# Reading a minibinder's interface with a SUKH-3 domain protein

Our starting design is a 92-residue helical minibinder that lays its second helix across a SUKH-3 domain containing protein from Actinomycetes. Nothing here is measured in a lab: structures and outcomes alike are computed.

Target: MSAEAYHWPPEVTAHMTAAGWSPERRVDVSAWEEELSRTSGFRMHTAAARFLAEFGGLKVPEGPNEPGQQVASDEFDLDPLEGEKMRPYFQRVGRAAVGELYPIGSVAGGHALLAIDEAETVFMLFGDHCRRIGVGREAIANLILGRRPQ

Starting design: MTEKEIEKIFKEHVKDAEKFALDMVNMVKAKGDNATPIIFQAHKTMHAGRFQRFMKKQIRERGAEVNYKAVDKFTDKFFDKAAKKMVKEHLN

Folding the sequences together gives this model.
Amino acid sequence: MSAEAYHWPPEVTAHMTAAGWSPERRVDVSAWEEELSRTSGFRMHTAAARFLAEFGGLKVPEGPNEPGQQVASDEFDLDPLEGEKMRPYFQRVGRAAVGELYPIGSVAGGHALLAIDEAETVFMLFGDHCRRIGVGREAIANLILGRRPQ
Amino acid sequence: MTEKEIEKIFKEHVKDAEKFALDMVNMVKAKGDNATPIIFQAHKTMHAGRFQRFMKKQIRERGAEVNYKAVDKFTDKFFDKAAKKMVKEHLN
Repeated sequence: MSAEAYHWPPEVTAHMTAAGWSPERRVDVSAWEEELSRTSGFRMHTAAARFLAEFGGLKVPEGPNEPGQQVASDEFDLDPLEGEKMRPYFQRVGRAAVGELYPIGSVAGGHALLAIDEAETVFMLFGDHCRRIGVGREAIANLILGRRPQ
Repeated sequence: MTEKEIEKIFKEHVKDAEKFALDMVNMVKAKGDNATPIIFQAHKTMHAGRFQRFMKKQIRERGAEVNYKAVDKFTDKFFDKAAKKMVKEHLN
């Protein structure tokens, strides 16, 4: 099942729209591709390119953090340059990934990094941990609503 | 712009290097007893990158092209010094 089959709950759509997202959003990823290749040796795979073309550059505020939610929701910044020079770290902690991880941003002002693998699975990297968040749009909903994957 | 002129720009921004290094230290401190060498190195790399991107912007605002090798060299030099200082002063 592709990530495009996942439909956000209305509150996630509203949250992302307020952050600057639209269904037709497409941004040029070439500057990120060039810089991360030059400085860090990352190769932008298809899943990363699709994700960043739609979501790259957005700064998403924390979700509502309601009582009973599984994890806290923090702000996240979908700036892939936050992962600059982190390829060895990604290789060390990202063993659950399909293929290579590519940086897509950071969480909580930089306390954790976000990366996406070749299967479009988003991971949060913090310390020596690599936590699966979800696939594509599902990962965004999980970050905003404070949900554990599946 | 020469390597020497780039170094002069970095010298003018020592306080900025210290601000980025302090942010690094505060994130490591927030981990408390869970602060490991891996966590420290990841935050050090991240904040060095933030300082470097800030410095590239300062160089471009002066109308110069970015000399990538010189900027990498001086980022490492000035951020490592700032990081050691902030660790000593703020992270027992």

Along binder helix 2, Ile38 and Ala42 rest against target Tyr89, and Met46 against target Gly110 and Leu113. Farther along, binder Arg50, Arg53 and Lys56 pair with target glutamates. From the flanking helices, binder Met27 meets the target's Gly109–His111 stretch, and binder Asp72 pairs with target Lys85.

Each design makes substitutions in the best design so far and is compared with it.

## The surface around target His111

Problem: Does M46Y+D72E make the binder stick better?

Solution: No, predicted binding is far worse. The binder cannot be placed reliably, so there are no new contacts to read. Tyrosine may be too bulky for methionine's spot beside target Gly110 and Leu113, but the longer acid at binder position 72 could also contribute.

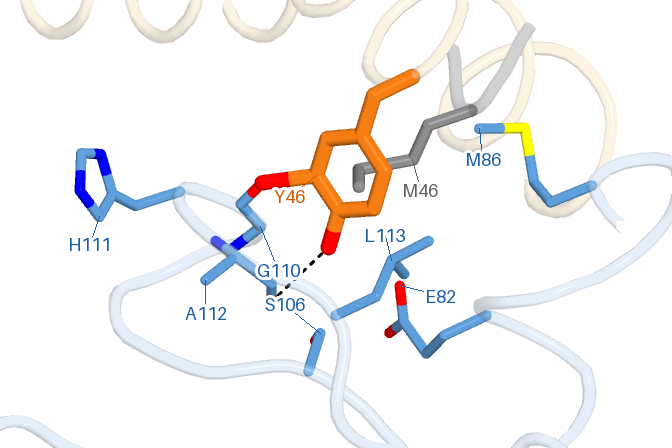
M46Y near target Met86, Gly110 and Leu113, with the old side chain gray, the new one orange and target residues blue. Each close-up shows one of several predicted models, with close polar atoms joined by dashes; the text goes by what most predictions agree on, which may be fewer bonds.

Problem: A colleague thinks the K31Y variant binds more poorly. Is that so?

Solution: No, it is predicted to bind more strongly, and we keep it. Binder Lys31 only grazes target His111, whereas Tyr31 lies against target Gly127 and hydrogen-bonds to its backbone. A ring tipped with a hydroxyl plausibly suits this exposed loop.

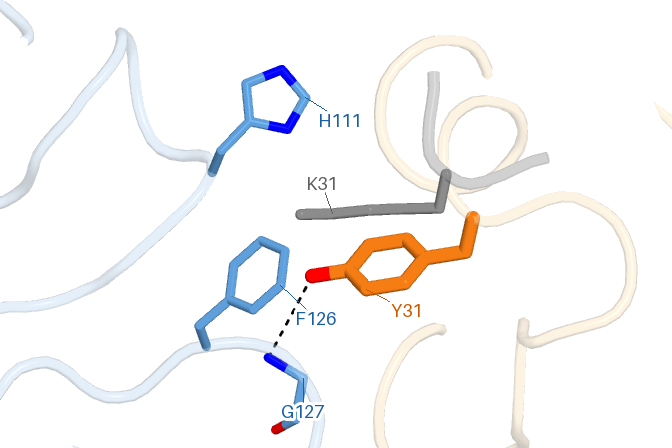
K31Y beside target His111, Phe126 and Gly127.

Problem: Which direction does binding move with A30S+A42V?

Solution: Upward in the prediction, and both substitutions carry forward. Binder Ser30 hydrogen-bonds to target His111, which alanine hardly reached, while binder Val42 offers target Tyr89 a larger nonpolar group. Binder Tyr31 also shifts from target Gly127 to His111, and binder Ile38 now meets Gly127. Either substitution could supply the gain.

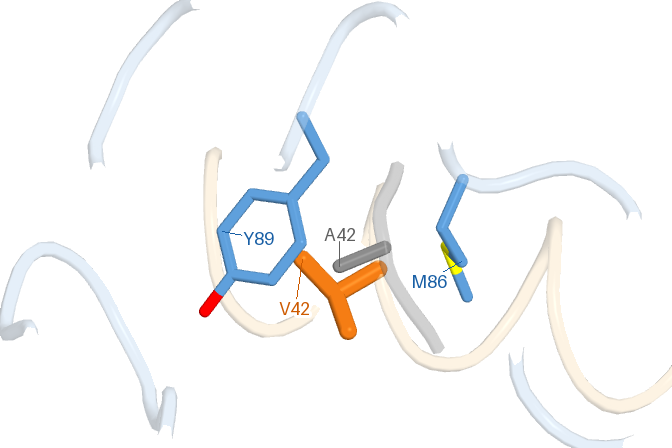
A42V beside target Met86 and Tyr89.

## The middle of helix 2 and its charged surroundings

Problem: Would you rate T45L+Y68W positive, negative or null for affinity?

Solution: Negative, most likely, by the prediction. Binder Thr45 touches target Lys85 and Met86, but leucine keeps only Met86. Binder Trp68 retains tyrosine's contact with target Arg38 and adds Glu35. Other contacts appear too, so the contacts do not readily explain the decline.

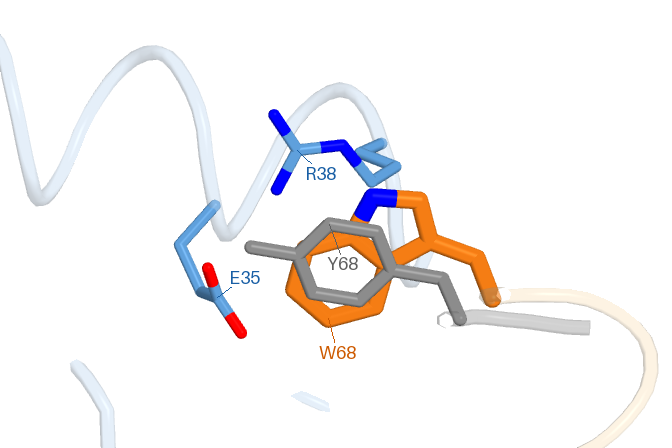
Y68W beside target Glu35 and Arg38.

Problem: What does M46I do to the strength of the complex?

Solution: Nothing notable is predicted, so methionine stays. Binder Met46 now spans target Met86, Gly110 and Leu113, while isoleucine reaches only Leu113. Apparently a shorter aliphatic side chain can serve here.

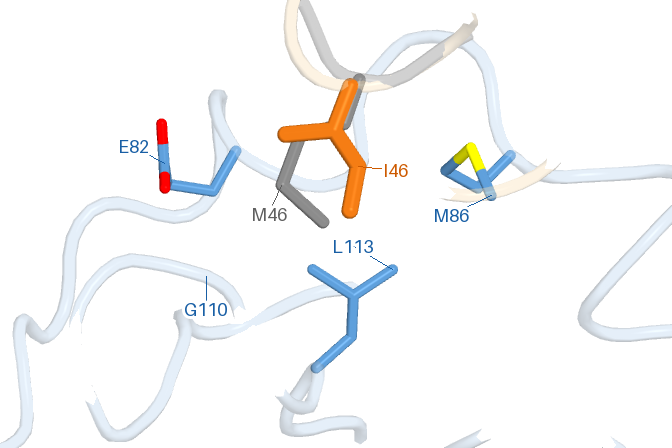
M46I among target Met86, Gly110 and Leu113.

Problem: In your view, does R53H improve the binder's grip?

Solution: No, computed binding stays roughly where it was, and we retain arginine. Binder Arg53 forms salt bridges with target Glu82 and Glu84 and hydrogen-bonds to the Leu81 backbone; histidine merely brushes this patch. Binder Lys56 picks up target Glu84 and Thr39, which may compensate.

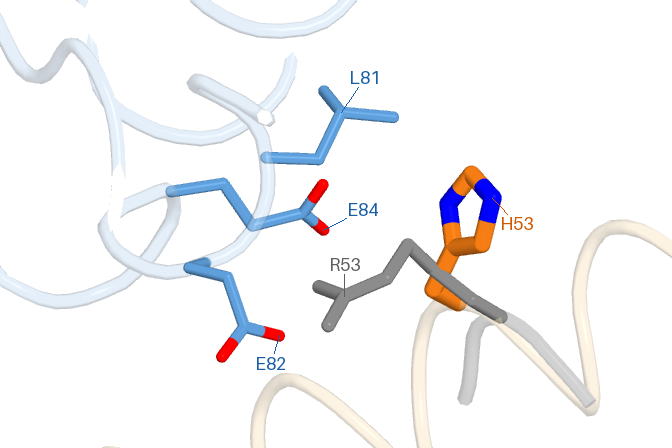
R53H beside target Leu81, Glu82 and Glu84.

Problem: Does M46Y+R53E bind more poorly, as a colleague suspects?

Solution: Yes, far more poorly in the prediction, with no dependable bound arrangement. Binder Glu53 would bring negative charge toward target Glu82 and Glu84, arginine's former partners, and binder Tyr46 may crowd its site. We cannot separate these effects.

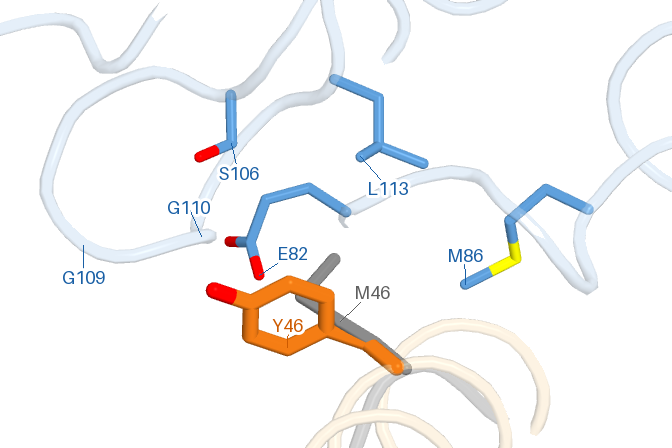
M46Y, laid onto the earlier design's pose, near target Met86, Gly110 and Leu113.

Problem: Which way does K56R+Y68D move binding?

Solution: Nowhere; predicted binding stays flat, and neither is kept. Binder Arg56 preserves lysine's salt bridge to target Glu35 and adds Glu84, while binder Asp68 pairs with target Arg38. However, binder Arg60 approaches that same positive residue, and binder Gln52 loses its hydrogen bond to target Lys85. Gains and losses may cancel.

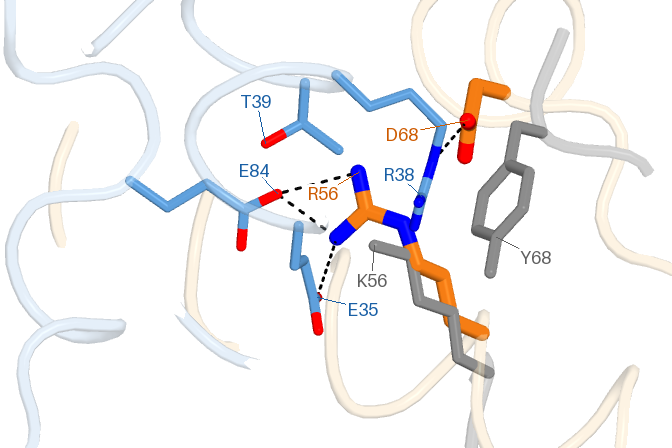
K56R+Y68D near target Glu35, Arg38, Thr39 and Glu84.

Problem: Is S30N+R53M positive, negative or null for affinity?

Solution: Most likely strongly negative, as modelled, and no reliable complex emerges. Asparagine may not fit where binder Ser30 bonds to target His111, and methionine cannot reproduce binder Arg53's salt bridges. Since histidine is tolerated at position 53, losing those bridges alone seems an insufficient explanation.

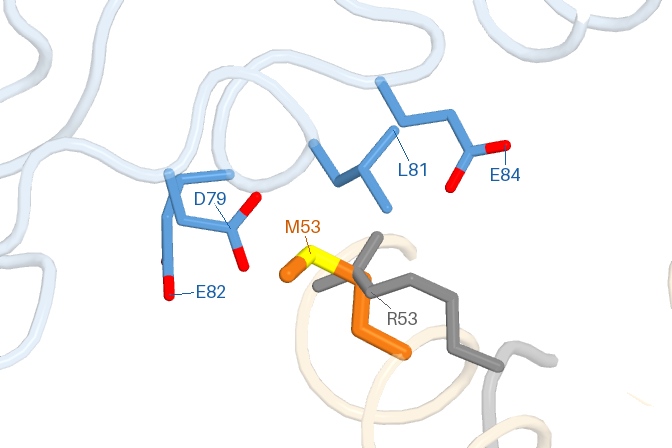
R53M near target Leu81, Glu82 and Glu84.

## The patch around target Tyr89

Problem: How does V42L affect the strength of the complex?

Solution: It is predicted to weaken it. Binder Leu42 keeps valine's contact with target Tyr89 and adds Met86, but binder Ile38 loses target Tyr89, Arg92 and Gly127. The larger side chain may prop the neighboring helical turn away from the surface.

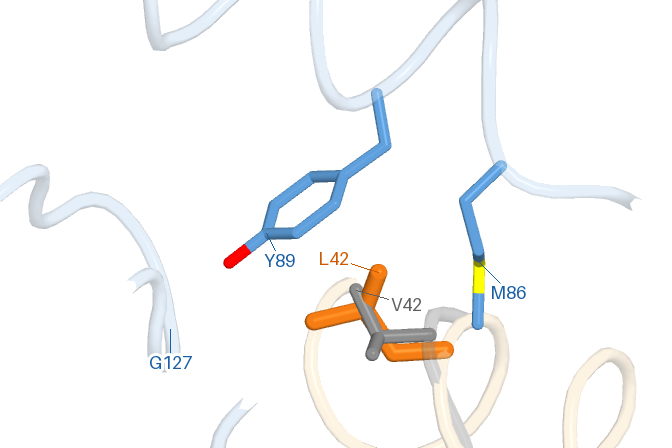
V42L near target Met86, Tyr89 and Gly127.

Problem: Does I38E+M46L help the binder hold on?

Solution: Yes, predicted binding improves, and this becomes the best design so far. Binder Glu38 keeps only target Asp128 from isoleucine's broad footprint, and binder Leu46 keeps only target Gly110. Reduced packing and neighboring acids hardly explain a gain. The benefit may lie farther along, where binder Lys56 gains target Thr39 and Glu84, and binder Arg60 pairs with target Glu35. Neither substitution earns the credit alone.

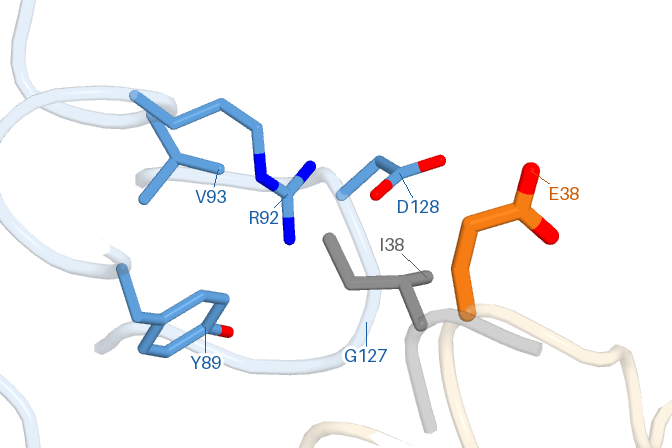
I38E near target Tyr89, Arg92, Gly127 and Asp128.

## Along helix 2 toward target Glu35

Problem: A colleague expects I39L+R50A to bind more poorly. Do you agree?

Solution: Yes, computed binding is far weaker. Binder position 39 only skims target Gly127 with either side chain. Binder Ala50, however, gives up arginine's salt bridge to target Glu82 and hydrogen bond to the Gly109 backbone, and helix 1 loses contacts too. Removing arginine is the likelier cause, though it is not tested alone.

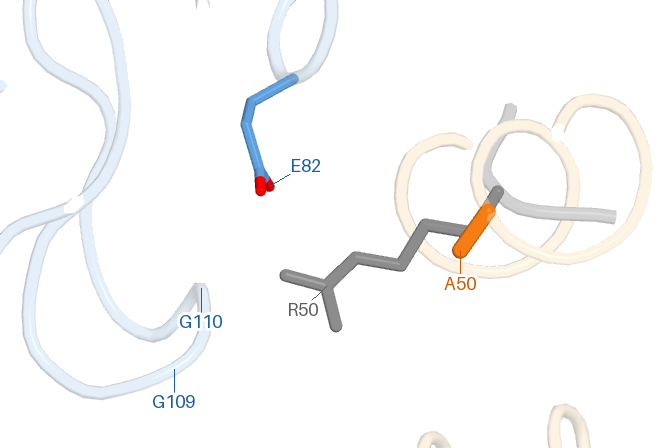
R50A beside target Glu82, Gly109 and Gly110.

Problem: Where does binding go with L46I+A48K?

Solution: Sharply downward, in the prediction. Binder position 46 trades target Gly110 for Leu113. Binder Ala48 sits just within reach of target Lys85, but Lys48 finds no stable partner, and binder Ser30 and Arg60 lose theirs. Isoleucine's earlier tolerance suggests repulsion between the lysines, although the surrounding design has since changed.

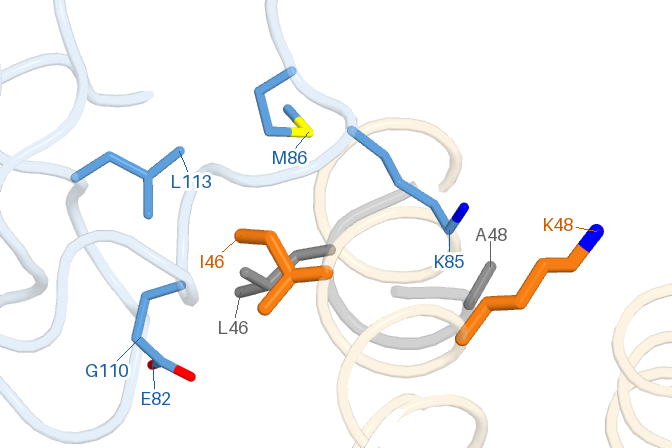
L46I+A48K near target Lys85, Met86, Gly110 and Leu113.

Problem: How would you rate G49K for affinity: positive, negative or null?

Solution: Strongly negative is the prediction, with no trustworthy placement of the binder. Binder Gly49 lightly touches target Glu84 and Lys85. Having no side chain probably lets the helix approach closely, leaving little room for lysine.

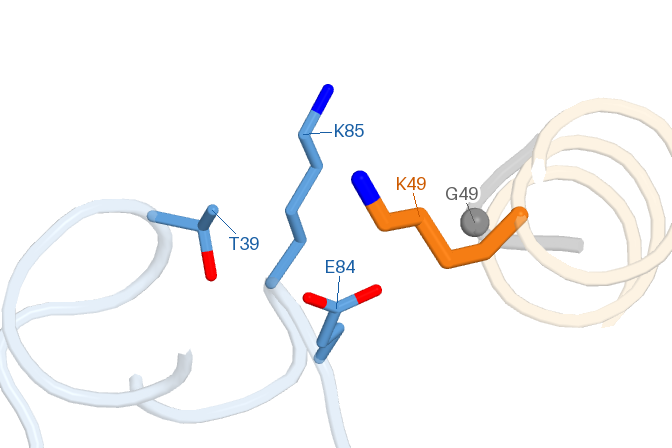
G49K near target Thr39, Glu84 and Lys85.

Problem: What does R60S do to the complex's strength?

Solution: It weakens it, as modelled. Serine loses binder Arg60's salt bridge to target Glu35. Binder Tyr68 also leaves that glutamate, and binder Lys56 loses its hydrogen bond to target Thr39, suggesting that arginine steadies a wider network.

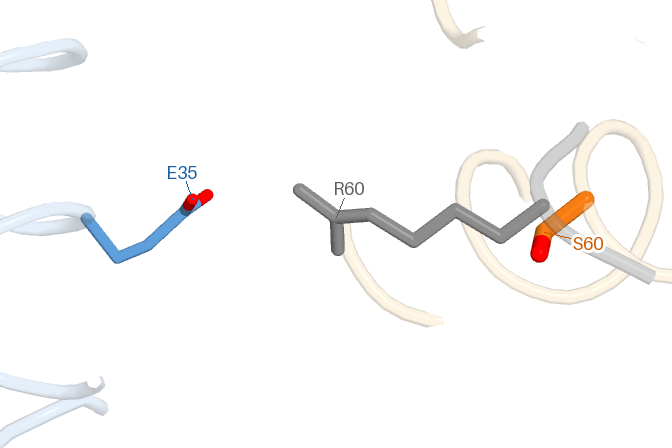
R60S beside target Glu35.

## The whole interface

The best design overall carries A30S+K31Y+I38E+A42V+M46L. Its interface is modelled with confidence, and its predicted binding is far better than the starting design's.

Final design: MTEKEIEKIFKEHVKDAEKFALDMVNMVKSYGDNATPEIFQVHKTLHAGRFQRFMKKQIRERGAEVNYKAVDKFTDKFFDKAAKKMVKEHLN

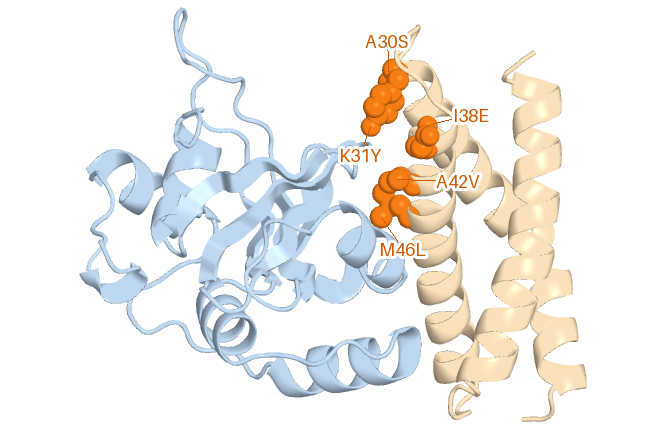
The final complex, with the target pale blue, the binder pale orange and side chains that differ from the start as orange spheres.

What does this target want? Around target His111, the predictions favor binder Tyr31, accompanied by a small hydrogen-bonding Ser30. They favor modest nonpolar side chains in the center: binder Val42 against target Tyr89, and leucine or methionine at binder position 46. Facing the target's glutamates, they favor long positive side chains, especially binder Arg60 and probably Arg50, supported by Lys56; position 53 also accepts histidine.

They argue against leucine at binder position 42 and lysine in place of Gly49. Binder Tyr46, Lys48, Ala50 and Glu53 also look best avoided, although each appears only alongside another substitution.